Editing a minibinder against a bacterial response regulator

The surface this binder covers on its target, a bacterial response regulator, is a patch of loops and neighbouring helices where nonpolar side chains mix with polar and charged groups. The 75-residue binder meets it with its second and third helices and a loop.

Target sequence: MAEAKPRVLVVDDDPDLLDLVQRSLSAYGFDVQTHTSALGVSNIVRASEPDFVLIDVNFPALKGDKVVGLARQYAPPGTRFILYSASDEAKLRSLAIASGADGYISKSVQGAELAQKLNAMRLKPRPASPNRNPSPVES

Starting binder: PSEEEIVRRAAALFKRLAKTNGEIKAQYDMLFYEDENGNVYPKAADDSPKTYSDLTAREKRSHMRVFRQFLREYQ

A model of the two together, with the target as the first chain:
Amino acid sequence: MAEAKPRVLVVDDDPDLLDLVQRSLSAYGFDVQTHTSALGVSNIVRASEPDFVLIDVNFPALKGDKVVGLARQYAPPGTRFILYSASDEAKLRSLAIASGADGYISKSVQGAELAQKLNAMRLKPRPASPNRNPSPVES
Amino acid sequence: PSEEEIVRRAAALFKRLAKTNGEIKAQYDMLFYEDENGNVYPKAADDSPKTYSDLTAREKRSHMRVFRQFLREYQ
């Protein structure tokens, strides 16, 4: 009887990134669902109740940081929203604060390191209120 | 259908569903602006008022992905 895998929703319009992240996190014991736009993230989160949402912020149409604020209202309290982007750290921190995201991770973090950061975050207590002081996810 | 027809259909469907769905209303407000004549346009990435033809190719692709997905899921 295998333990339930932690579930990750990855939202990015880059199909090669989605494929890479899906394959690598799956190899590290995550159940990964991918999505190519921010549309419908609330519905997916409501239906699948993922442990993590990794969402890119650089969508011209539906910006991921704006969608986090909307989608969190419909998420179970255990779902953690993490901005996952190539943007510089100062911009990511500002966007995570504005959106209420639980943290942020640079897209330079991939593979085993990404899995380690998500596992480390899973072990930390979740704040009782929306996170107003998000930080980089540490490994 | 042409990209402009897809924009027209998506805007109409978003606006119709937004009357009874607050999440769709928020998404409509993130995606579109209305000019002084009531015409509806997809927003540029910087939220500046532009017509569809003035959007960059990346902006157009991003909107088309959203609109085609929305029409598939809600039509």
């Amino acid at each position: 009887m295998a333990e339930a895998k932690p579930r990750v929703l990855v939202v990015d319009d880059d199909p090669d990134l989605l494929d890479l992240v899906q394959r690598s996190l799956s190899a590290y014991g995550f159940d990964v669902q991918t999505h190519t736009s921010a549309l419908g993230v609330s519905n997916i989160v409501r239906a699948s109740e993922p442990d993590f949402v990794l969402i890119d912020v650089n969508f011209p149409a539906l910006k991921g940081d704006k969608v986090v604020g909307l989608a969190r209202q419909y998420a179970p309290p255990g779902t953690r929203f993490i901005l996952y982007s190539a943007s510089d750290e100062a911009k990511l921190r500002s966007l995570a604060i504005a959106s209420g995201a639980d943290g942020y991770i640079s897209k330079s973090v991939q593979g085993a390191e990404l899995a380690q950061k998500l596992n480390a975050m899973r072990l930390k207590p979740r704040p009782a209120s929306p996170n107003r002081n998000p930080s980089p996810v540490e490994s | 259908p042409s990209e402009e027809e897809i924009v027209r259909r998506a805007a109409a469907l978003f606006k119709r569903l937004a009357k009874t769905n607050g999440e769709i209303k928020a998404q409509y407000d993130m995606l579109f602006y209305e000019d002084e004549n009531g015409n509806v346009y997809p927003k540029a990435a910087d939220d500046s008022p532009k017509t569809y033809s003035d959007l960059t190719a990346r902006e157009k692709r991003s909107h088309m992905r959203v609109f085609r997905q929305f029409l598939r899921e809600y039509q």

All structures here are predictions, and the outcomes are computed from them rather than measured. Each variant edits the running best, initially the starting binder, and is compared with it.

What does Ala26Leu + Phe70Tyr do? Result: a large predicted loss. Originally, binder Ala26 rests against target Leu70, and binder Phe70 against target Leu39. The variant cannot be placed reliably on the target. Extra bulk or a hydroxyl beside these leucines may be responsible.

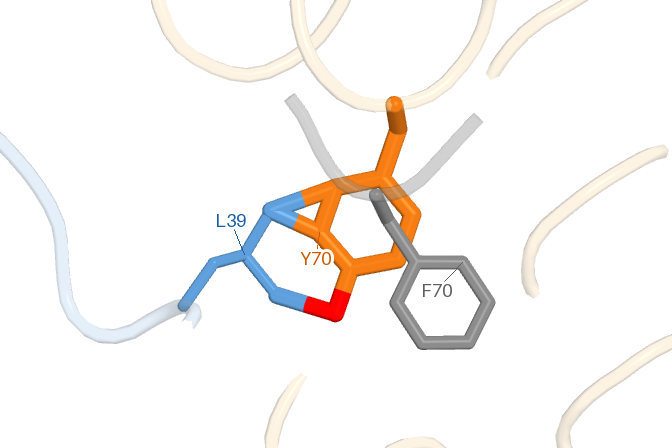
Phe70Tyr beside target Leu39, with the old side chain gray, the new one orange and target residues blue. These views use one predicted model apiece and draw its polar contacts as dashes; some don't hold up in repeat predictions, and the text doesn't count them.

How does Val66Ser fare? Result: it ranks far lower. The valine, on helix 3, touches target Leu39 and Leu62, while the serine version has no dependable binding position. A small polar group probably cannot replace that hydrophobic packing.

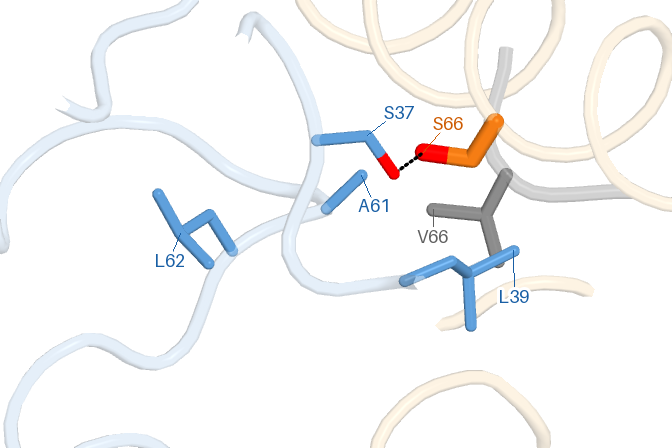
Val66Ser with target Ser37, Leu39, Ala61 and Leu62.

What about Glu23Met, on helix 2? Result: predicted affinity is about unchanged, and the edit is set aside. Glutamate hydrogen-bonds to target Ser42 and forms a salt bridge with Arg46; methionine instead lies against target Ser42, Asn43 and Tyr74. The new packing may offset the lost polar bonds.

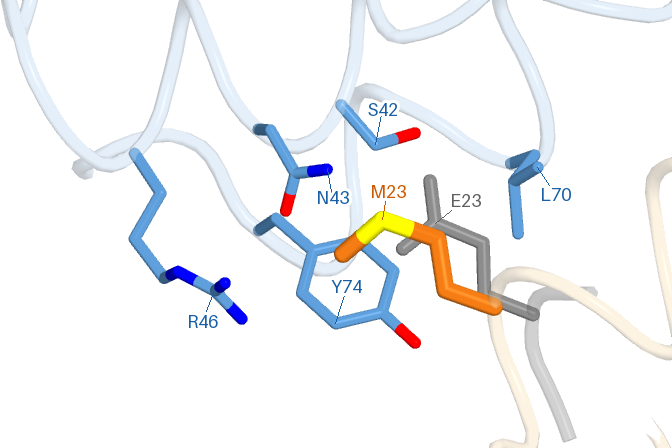
Glu23Met with target Ser42, Asn43, Arg46 and Tyr74.

And Glu23His + Gln69His? Result: the pair is expected to reduce affinity. Binder His23 keeps the bond to target Ser42 but loses the salt bridge. Binder His69 still touches target Leu39 but lacks glutamine's hydrogen bonds to that residue's backbone and to target Ser37. Those bonds may matter, though neither edit is isolated.

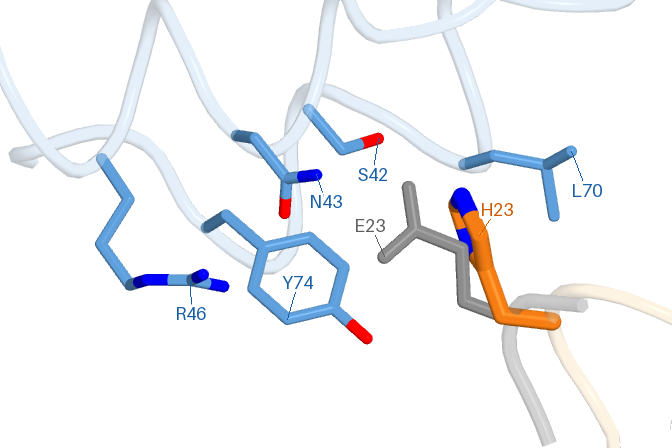
Glu23His with target Ser42, Arg46, Leu70 and Tyr74.

What follows from Glu59Met + Arg65Phe, both on helix 3? Result: a large predicted loss, with no trustworthy complex. Binder Glu59 only grazes target Pro60, whereas binder Arg65 pairs with target Asp13 and lies along Thr36 and Ser37. Phenylalanine may be a poor partner for those polar groups.

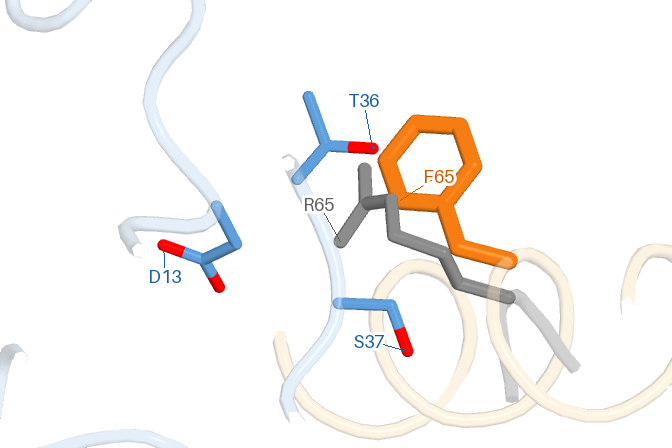
Arg65Phe with target Asp13, Thr36 and Ser37.

Where does Gln27Glu + His63Phe land? Result: it ranks higher and becomes the running best. Binder Gln27 makes only glancing contacts, but glutamate hydrogen-bonds to the backbone of target Gly40. Binder Phe63 sits against target Ala61, as histidine did. A carboxylate suits a backbone NH and a nonpolar ring suits alanine, so either edit could contribute.

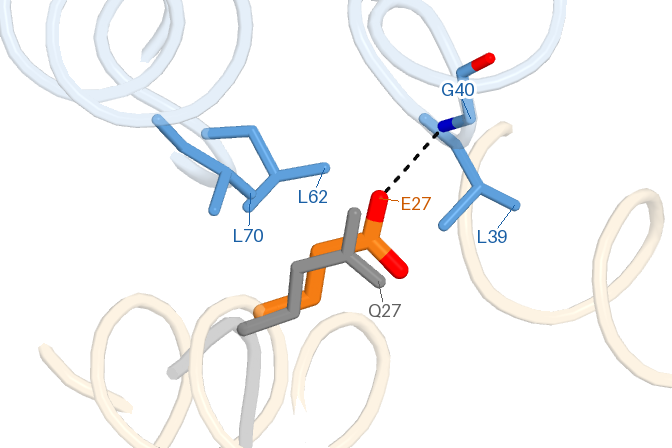
Gln27Glu with target Leu39, Gly40, Leu62 and Leu70.

What does Arg65His do? Result: the ranking hardly moves, and arginine stays. In the running best, arginine hydrogen-bonds to target Thr36 and touches both it and Ser37. Histidine preserves the contacts with target Thr36, which may be enough.

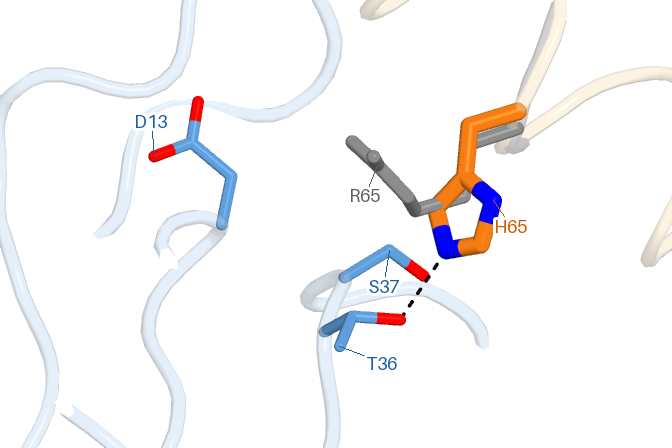
Arg65His with target Asp13, Thr36 and Ser37.

How about Val40Leu, in the binder's second strand? Result: a predicted gain, and the edit is carried forward. Neither side chain makes lasting contact with the target, so the interface does not explain it.

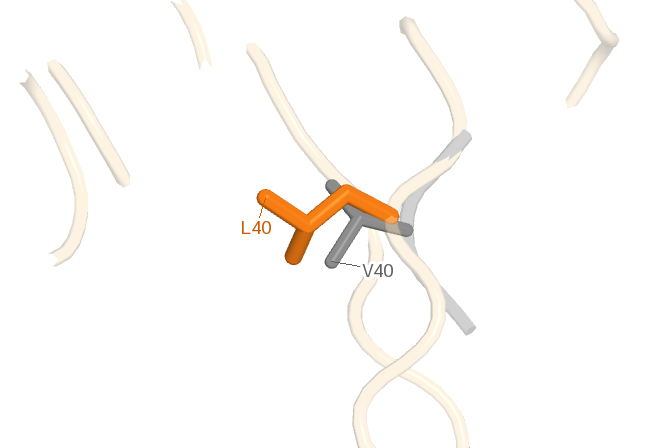
Val40Leu, with no target residue near enough to draw.

What happens with Glu23Thr + Glu59Tyr? Result: predicted affinity falls sharply, and the binder's placement becomes uncertain. Binder Glu23 normally reaches target Arg46 and Tyr74, and binder Glu59 now rests on target Pro60. Threonine may be too short, or tyrosine too bulky.

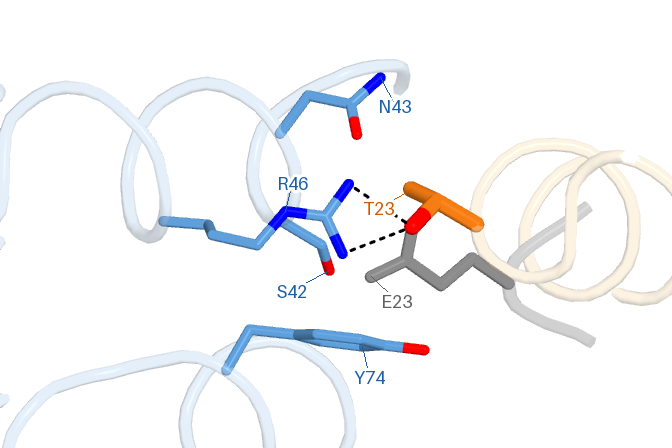
Glu23Thr with target Ser42, Asn43, Arg46 and Tyr74.

And with Leu31Ala + Asp47Glu? Result: this variant ranks far lower and has no reliable docking. Binder Leu31 covers target Ala61 and Leu62, while Asp47, in the binder's loop, forms a salt bridge with target Lys63. Glutamate keeps the charge, so the trimmed leucine is the likelier cause, though that is unproven.

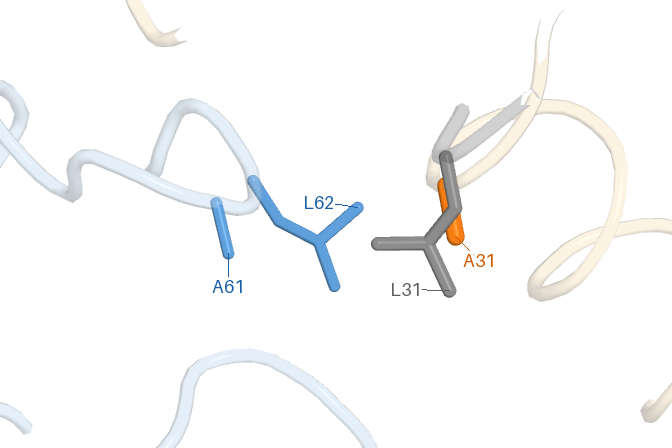
Leu31Ala with target Ala61 and Leu62.

How does Glu27Arg + Leu31Pro fare? Result: it is expected to reduce affinity greatly, and no convincing complex emerges. Arginine cannot accept the hydrogen bond that binder Glu27 takes from target Gly40. Proline removes the leucine facing target Ala61 and Leu62 and may also distort helix 2.

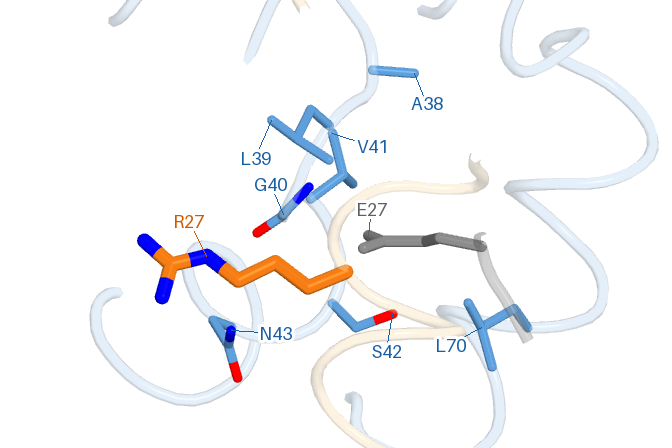
Glu27Arg, overlaid on the earlier design's pose, with target Leu39, Gly40 and Val41.

What comes of Arg58Tyr + Val66His? Result: a large predicted loss. Binder Tyr58 still touches target Pro60 but loses arginine's bonds to target Asp13 and the Asn58 backbone. Binder position 66 leaves target Leu39 and Leu62 for Ser37, Ala38 and Phe59. The binder shifts and loses hydrogen bonds to target Ala61 and Lys63, which the new contacts apparently fail to repay.

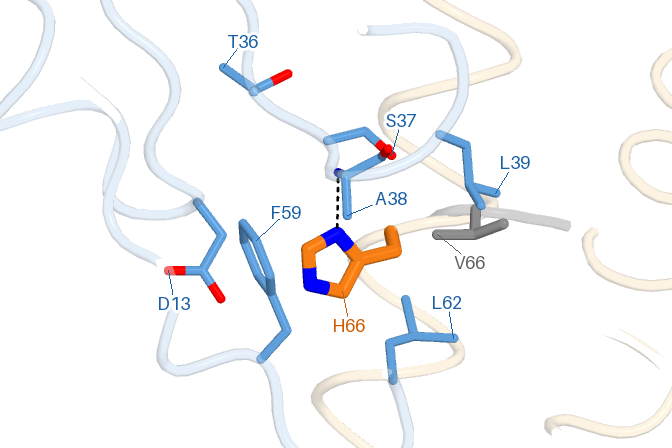
Val66His with target Ser37, Ala38, Leu39, Phe59 and Leu62.

What about Met30Trp + Leu31Tyr? Result: the pair ranks far lower, without a well-defined position on the target. Binder Met30 nestles among target Leu62, Lys66, Val67 and Leu70, with binder Leu31 alongside on target Ala61 and Leu62. Two large rings probably crowd this area.

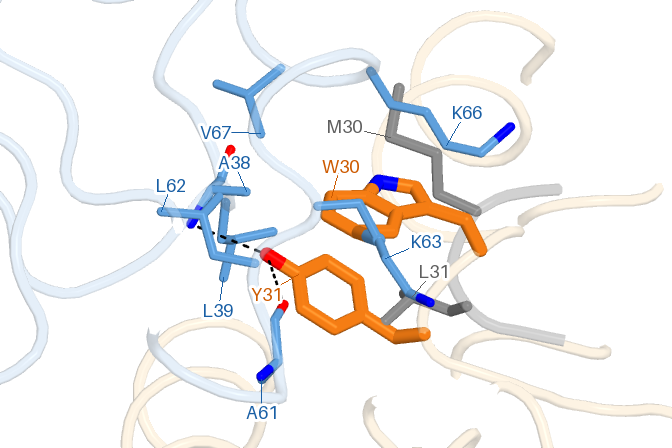
Met30Trp + Leu31Tyr with target Ala61, Leu62, Lys66 and Val67.

Where does Met30Leu + Ser62Phe land? Result: a large predicted loss, with the complex left uncertain. Binder Ser62 sits against target Pro60 and hydrogen-bonds to the Ala61 backbone; phenylalanine lacks the hydroxyl and needs much more room. Branched leucine may also fit methionine's site poorly.

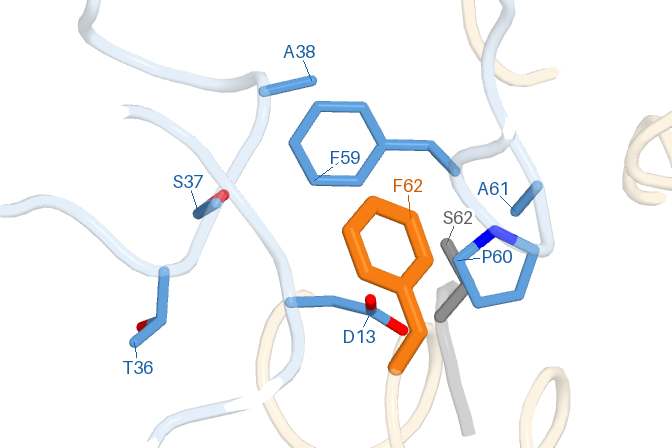
Ser62Phe with target Phe59, Pro60 and Ala61.

What does Phe70Tyr + Tyr74Leu do? Result: it is expected to reduce affinity sharply, and the docking is unreliable. Binder Phe70 leans on target Leu39, while binder Tyr74 just brushes target Asn43. Both variants containing Phe70Tyr fare badly, which casts suspicion on the hydroxyl, although that edit is never tried alone.

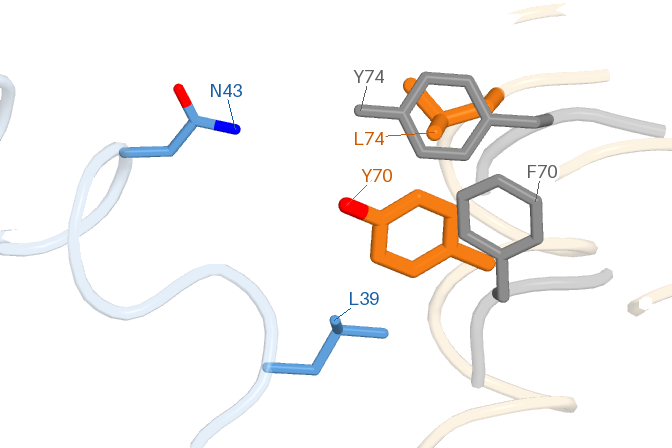
Phe70Tyr + Tyr74Leu with target Leu39 and Asn43.

How does Glu23Met + Glu73Leu fare? Result: it is expected to enhance affinity and becomes the running best. Binder Met23 trades the salt bridge for packing against target Ser42, Asn43, Arg46 and Tyr74. Binder Leu73 lightly touches target Leu39, where glutamate had no consistent contact. Glu23Met alone was neutral, which points to Glu73Leu or the combination, but the surrounding design has also changed since then.

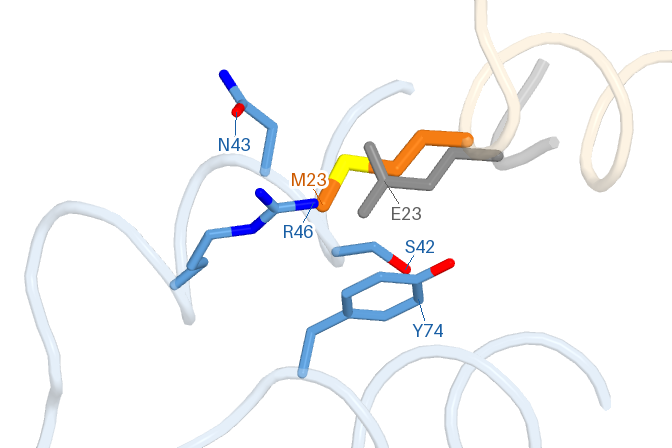
Glu23Met with target Ser42, Asn43, Arg46 and Tyr74.

What about Arg58His? Result: no appreciable change in predicted affinity, so arginine stays. Histidine keeps the contact with target Pro60 but drops the hydrogen bond to the backbone of target Asn58, suggesting that this bond is dispensable.

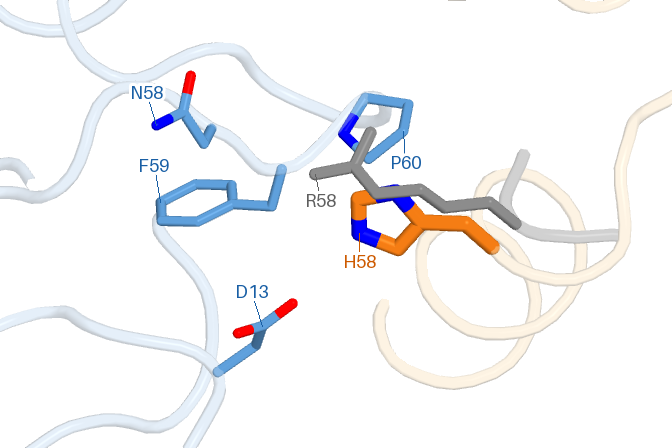
Arg58His with target Asp13, Asn58, Phe59 and Pro60.

The overall best carries Glu23Met + Gln27Glu + Val40Leu + His63Phe + Glu73Leu. It ranks far higher than the start, and its interface is predicted with confidence.

Final binder: PSEEEIVRRAAALFKRLAKTNGMIKAEYDMLFYEDENGNLYPKAADDSPKTYSDLTAREKRSFMRVFRQFLRLYQ

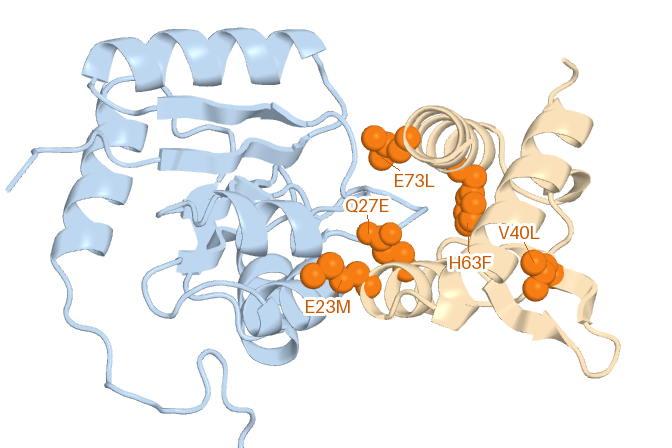
The final complex, with the target pale blue, the binder pale orange and side chains that differ from the start as orange spheres.

What does this target want from a binder? The predictions favor a closely fitted nonpolar centre. Binder Ala26, Met30, Leu31, Phe63, Val66 and Phe70 together cover target Leu39, Ala61, Leu62, Val67 and Leu70. At the edge, binder position 23 takes a long, flexible side chain, either methionine or glutamate. Leucine is favored at binder position 40, and possibly 73, despite little or no target contact.

Around that centre, the predictions favor polar partners: binder Glu27 for the backbone of target Gly40, a small Ser62 for the backbone of target Ala61, Gln69 for target Thr36 and Ser37, and an acidic Asp47 for target Lys63 and Lys66. Binder positions 58 and 65 each accept arginine or histidine.

The clearest thing to avoid is a small polar residue in place of binder Val66. With less certainty, because the edits come in pairs, the predictions also disfavor extra bulk at binder positions 26, 30 and 62, replacing Leu31, and adding a hydroxyl to Phe70.